# Side-chain substitutions in a minibinder against a ChrR-like cupin

The target is a ChrR-like cupin domain-containing protein from Myxococcota, and the sequence shown may be one domain of it. Its binding site combines strands bearing several hydrophobic side chains with neighboring loops, including the segment that ends the chain.

Target sequence: MNTTTFRPQQDQPFETVAPGVHFSFLRRHGGGGGGMTVLVRMEKGARARHHNHPGGEETYLVSGKLRVGERVLSPGDYLWTAPGESHDGYAKEESVFFVVLPGGLDVI

Starting binder, 86 residues: SLRRLVERLLEIIRRFLEEPKSNNPDIKEAVRRLREIYERKKRGELSDREFLEALRDFLRANPEVRLIIIMMFPEFQDVLRRAGRQ

A model of the two together, with the target as the first chain:
């Protein structure tokens, strides 16, 4: 159901999804489209392939230094990655960022 | 062929299911359900089409697990898409 979600830090367990890449799944969006909000922690030097997301991807860097494609994000930077685009991510420092996938993952 | 694409999906799922267990109870439950689908297919209880339908329904219901699989096995999404076109 769509109700207020509160996740204090201790309720944000991370799952390792690739070498040096860890996800904490904060919220599923309603509506059944697969939308989600994810907190990502990447260790210094880690790489992650950004997949095409049909509703795009909002990224907000909380800490660290993250290269996305040819752009380098500093804390406080916001990036919208449009549907149809994909870029590799590279953590120049240990980085924590907030990701919103409004349309979820690629259609199956 | 559909059969070969299904075999590739089964291999990816097998490898995913061998990975260390999550500490997140919702992910653990979702993984248990995926293991059930996998085992039913291996036991011959599901046709290739029934397996694909069950898998797609599972992935739609469990986007977190789907994202983890895609991160670990980047080819998964393409194989799944190709199988759906068969």
């Amino acid at each position: 159901m769509n109700t207020t979600t509160f996740r204090p830090q201790q309720d944000q367990p991370f799952e390792t999804v690739a070498p040096g890449v860890h996800f904490s799944f904060l919220r599923r969006h309603g509506g059944g489209g697969g939308g989600m909000t994810v907190l990502v922690r990447m260790e210094k030097g880690a790489r992650a392939r950004h997949h095409n997301h049909p509703g795009g991807e909002e990224t907000y860097l909380v800490s660290g230094k993250l290269r996305v494609g040819e752009r380098v994000l500093s804390p406080g930077d916001y990036l919208w990655t449009a549907p149809g685009e994909s870029h590799d991510g590279y953590a120049k420092e240990e980085s924590v960022f907030f990701v919103v996938l409004p349309g979820g993952l690629d259609v199956i | 062929s559909l059969r070969r694409l299904v075999e590739r999906l089964l291999e990816i799922i097998r490898r995913f299911l061998e990975e260390p267990k999550s500490n997140n109870p919702d992910i653990k439950e979702a993984v248990r359900r995926l293991r059930e689908i996998y085992e039913r297919k291996k036991r011959g209880e599901l046709s290739d089409r029934e397996f694909l339908e069950a898998l797609r329904d599972f992935l739609r219901a469990n986007p977190e697990v789907r994202l983890i699989i895609i991160m670990m096995f980047p080819e998964f999404q393409d194989v799944l898409r190709r199988a759906g076109r068969q």

All structures and binding outcomes here are computational predictions, not experimental measurements.

In the starting complex, binder helix 4 lies across target V17, F23, F25 and R28, while helices 3 and 5 reach target I108. Each variant is compared with the reference, the best design so far, which is initially the starting binder.

## 1. M to D at position 71

Binder M71, in helix 4, rests against target V17 and F23. The predicted binding outlook with aspartate is strongly negative, and M71 stays.

The variant cannot be placed on the target with confidence. The likely cause is the cost of moving a short, charged side chain out of water and onto a hydrophobic patch.

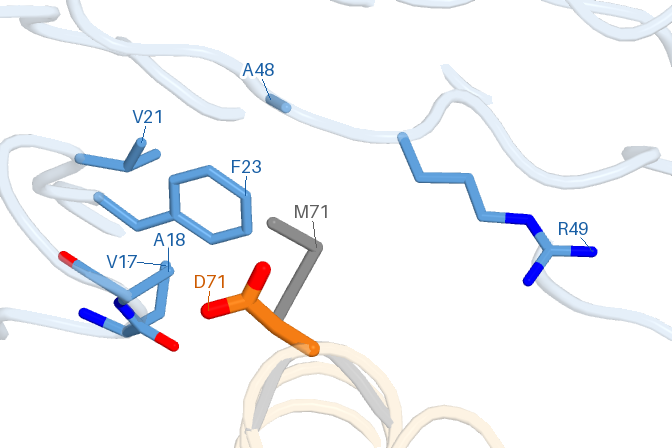
M to D at position 71, with the variant overlaid on the earlier pose, shows the old side chain in gray, the new in orange, and target V17, A18, V21, F23, A48 and R49 in blue. The close-ups each come from a single predicted structure, whose polar contacts are dashed; the text counts only contacts that most of the models share.

## 2. I to Q at position 27

Binder I27, in helix 2, contacts target E15 and F25. For this binder, glutamine is predicted to be binding-neutral, so the reference is unchanged.

Q27 only grazes those residues, while binder S22 now packs against target E15, perhaps offsetting the loss.

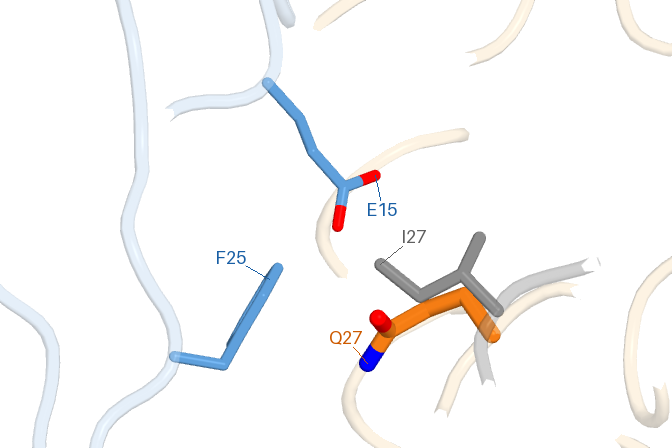
I to Q at position 27 is shown with target E15 and F25.

## 3. R to V at position 81

Binder R81, in helix 5, has no consistent target contact in this reference. The modelled effect of valine on binding is a probable wash, and R81 is kept.

V81 likewise makes no lasting contact. Binder R60 gains a hydrogen bond to the backbone of target I108, without evident benefit.

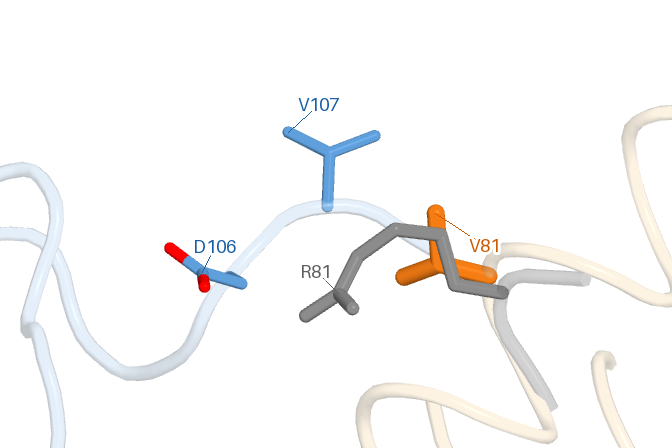
R to V at position 81 is shown with target D106 and V107.

## 4. R to H at position 66

Binder R66, in helix 4, lies against target L105 and I108 and hydrogen-bonds to the backbone of D106. Predicted affinity with histidine stands above that of the reference, and this variant replaces it.

H66 gives up the hydrogen bond and contacts target L105 and V107. Binder R56 and L59 also reach target V107, and binder I70 meets target L105. A compact ring may let this largely hydrophobic segment settle against the helices better than a long, charged arginine does.

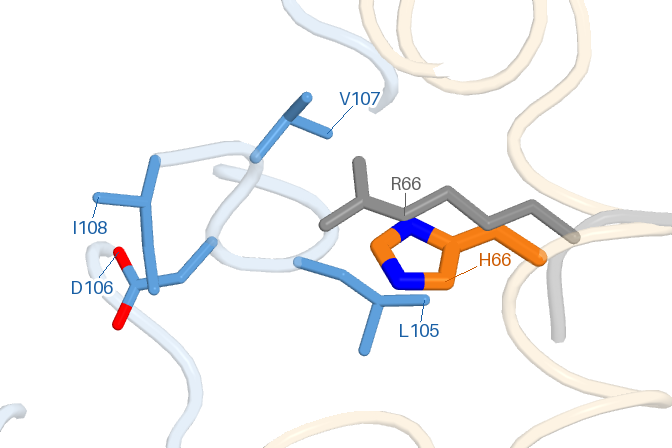
R to H at position 66 is shown with target L105, D106, V107 and I108.

## 5. S to P at position 22

Binder S22, in a loop, hydrogen-bonds to target E15. The computed binding outlook with proline is positive, and P22 joins H66 in the reference.

P22 itself hardly reaches E15. However, binder N23 now hydrogen-bonds to the backbone of target F14 and, through its own backbone, to target E15, while binder N24 meets target P13. Proline restricts backbone rotation, so it probably holds the loop in a shape that presents these neighbors to the target.

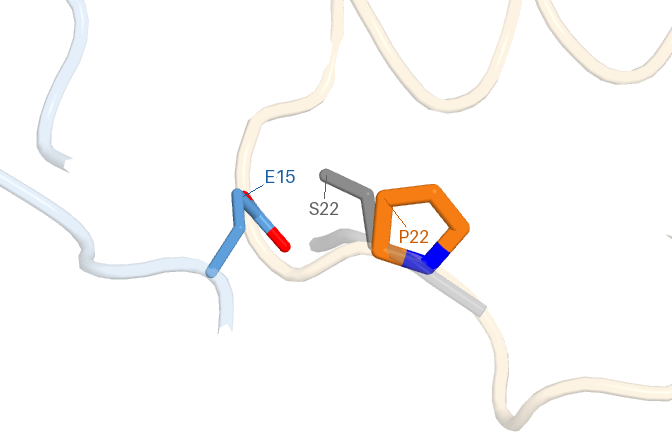
S to P at position 22 is shown with target E15.

## 6. R to K at position 56

Binder R56, in helix 3, leans on target V107 and I108. Lysine is expected to be neutral for binding, and R56 remains.

K56 keeps only the I108 contact. A similarly long, positive side chain appears to be an adequate replacement.

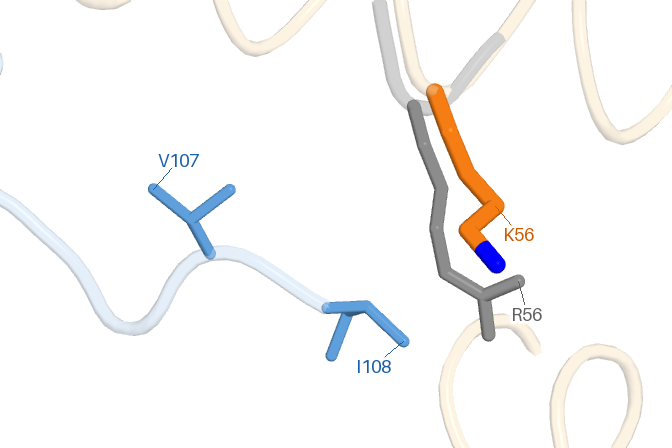
R to K at position 56 is shown with target V107 and I108.

## 7. P to F at position 20

Binder P20 is a loop residue without a persistent target contact. In the prediction, phenylalanine is a probable improvement, and the reference now carries F20, P22 and H66.

F20 packs against target E15, and binder I27 regains a contact with E15 that it lost in variant 4. The larger side chain may cover the nonpolar stem of the glutamate, although removing proline could also help the loop adjust.

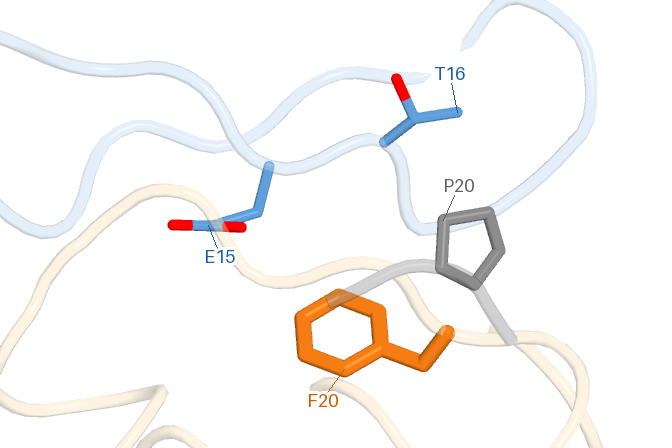
P to F at position 20, with the old binder overlaid on the new pose, is shown with target E15 and T16.

## 8. P to R at position 22

Binder P22 makes only glancing contact with target E15. Computed affinity with arginine falls below that of the reference, so P22 is retained.

Despite its opposite charge, R22 scarcely engages E15. A new contact between binder P63 and target M36 does not compensate. As with serine, the disadvantage plausibly lies in a less constrained loop.

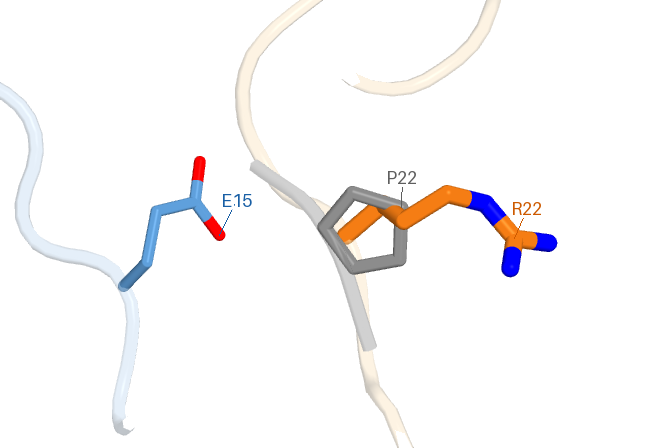
P to R at position 22 is shown with target E15.

## 9. R to G at position 60

Binder R60, in helix 3, sits against target V107. The predicted binding outlook with glycine is neutral, and the reference holds.

G60 is almost out of reach of V107, and binder R56 and L59 lose their contacts with it too. This suggests that packing between helix 3 and that valine contributes little.

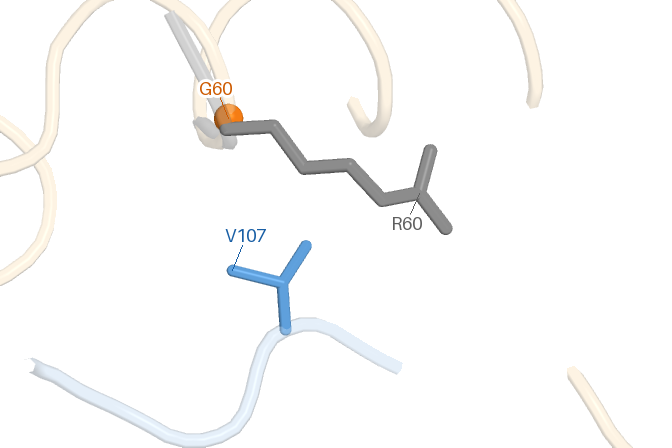
R to G at position 60 is shown with target V107.

## 10. R to E at position 60

This substitution reverses the charge of binder R60 where it meets target V107. For this binder, glutamate is predicted neither to help nor to hinder binding, and it is not adopted.

E60 just brushes V107. A positive charge seems unnecessary here.

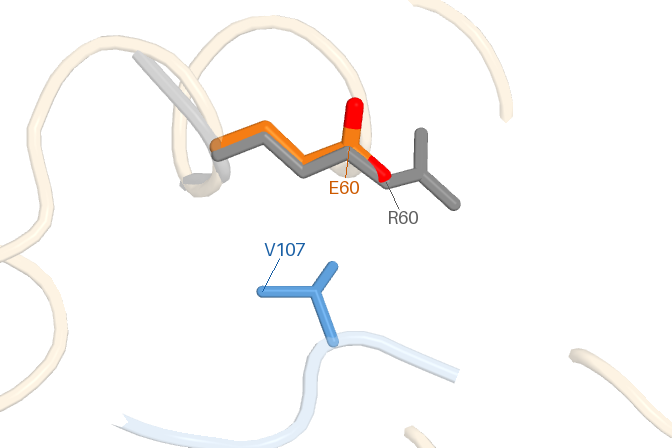
R to E at position 60 is shown with target V107.

## 11. E to D at position 39

Binder E39, in helix 2, has no stable contact with the target. Aspartate probably makes no difference to modelled binding, and E39 stays.

D39 also lies away from the interface, where shortening a side chain while keeping its charge would be expected to matter little.

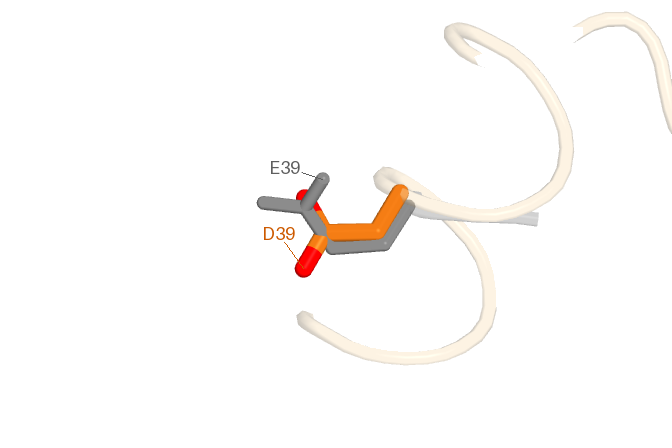
E to D at position 39 is shown, with no target residue near enough to draw.

## 12. R to K at position 60

Here binder R60, which contacts target V107, is exchanged for the other strongly basic residue. Predicted affinity stands level with that of the reference, which keeps R60.

K60 only skims V107. With glycine, glutamate and lysine all tolerated, this contact appears dispensable.

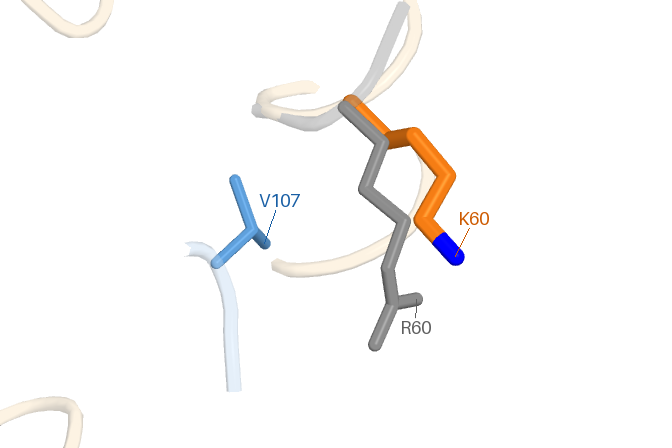
R to K at position 60 is shown with target V107.

## 13. M to L at position 71

Binder M71 covers target V17 and F23 on the strands. The computed binding outlook with leucine is negative, and methionine is retained.

L71 touches the same residues, but contacts shift elsewhere: target M36 loses binder L67 and gains binder P63, and binder R56 leaves target V107. Branched leucine may seat helix 4 less well than flexible, unbranched methionine. Together with the larger penalty for aspartate, this suggests that both hydrophobicity and shape matter.

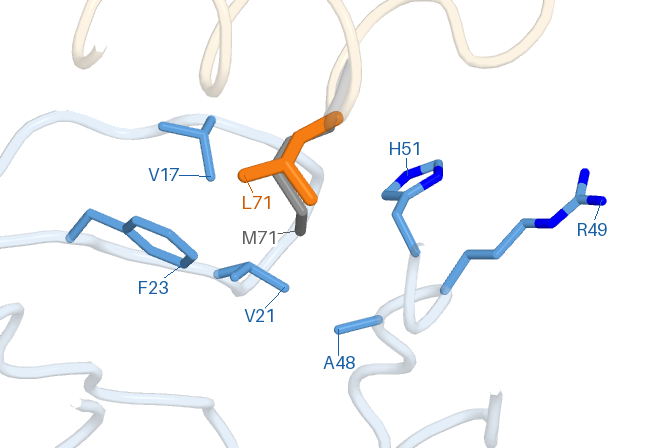
M to L at position 71 is shown with target V17, V21, F23, A48, R49 and H51.

## 14. F to M at position 20

Binder F20 lies along target E15. For this binder, methionine is modelled as binding-neutral, and F20 stays.

M20 preserves the contact, so the advantage over proline apparently does not require an aromatic ring.

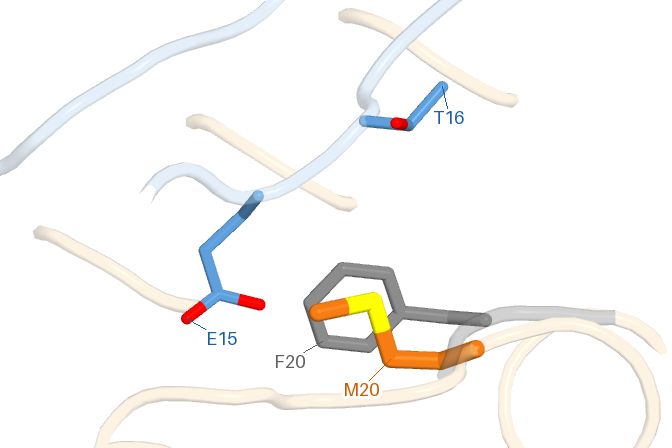
F to M at position 20 is shown with target E15 and T16.

## 15. R to Q at position 81

In the current reference, binder R81 forms a salt bridge with target D106 and touches target I108. Glutamine is a probable wash for predicted binding and is not carried forward.

Q81 keeps the I108 contact without the salt bridge. Surface charge pairs compete with water and often add little, which may apply here.

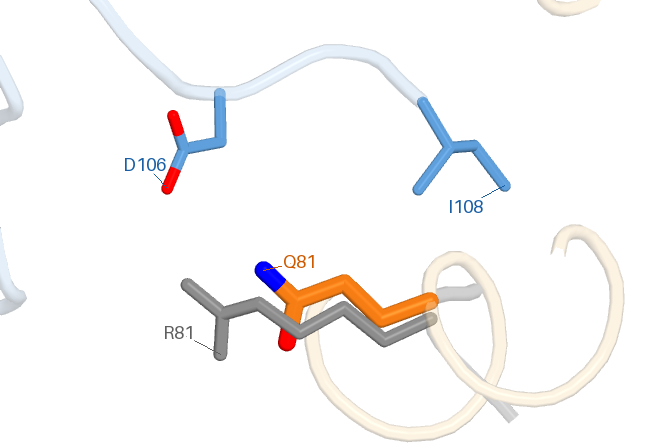
R to Q at position 81 is shown with target D106 and I108.

## 16. H to F at position 66

Binder H66 nestles against target L105 and V107. Expected affinity with phenylalanine stands level with that of the reference, so H66 remains.

F66 retains both contacts and adds target D106. Since two chemically different rings perform alike, shape probably matters more than the polar atoms of histidine.

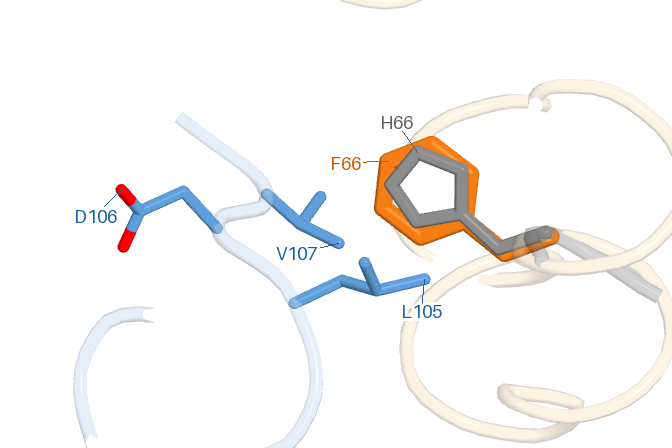
H to F at position 66 is shown with target L105, D106 and V107.

## The best design and what the target favors

The best design combines R to H at position 66, S to P at position 22 and P to F at position 20. It ranks far above the starting binder in predicted binding, and its interface is modelled with confidence.

Final binder: SLRRLVERLLEIIRRFLEEFKPNNPDIKEAVRRLREIYERKKRGELSDREFLEALRDFLRANPEVHLIIIMMFPEFQDVLRRAGRQ

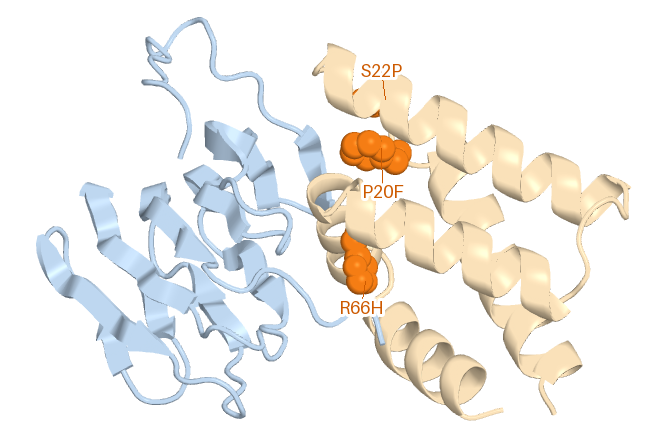
The whole final complex shows the target in pale blue, the binder in pale orange, and side chains that differ from the start as orange spheres.

The predictions favor a hydrophobic face on binder helix 4, with methionine at position 71 against target V17 and F23, and a ring, histidine or phenylalanine, at position 66 against target L105 and V107. Binder L67, I68 and I70 extend this face, and binder E64 pairs with target R28, although no variant tests these positions.

Beside target P13, F14 and E15, the predictions favor a binder loop with proline at position 22 and a large nonpolar residue, phenylalanine or methionine, at position 20. Binder positions 27, 39, 56, 60 and 81 tolerate the substitutions tried. The choices to avoid, by the same predictions, are proline at position 20, serine or arginine at 22, arginine at 66, and leucine or especially aspartate at 71.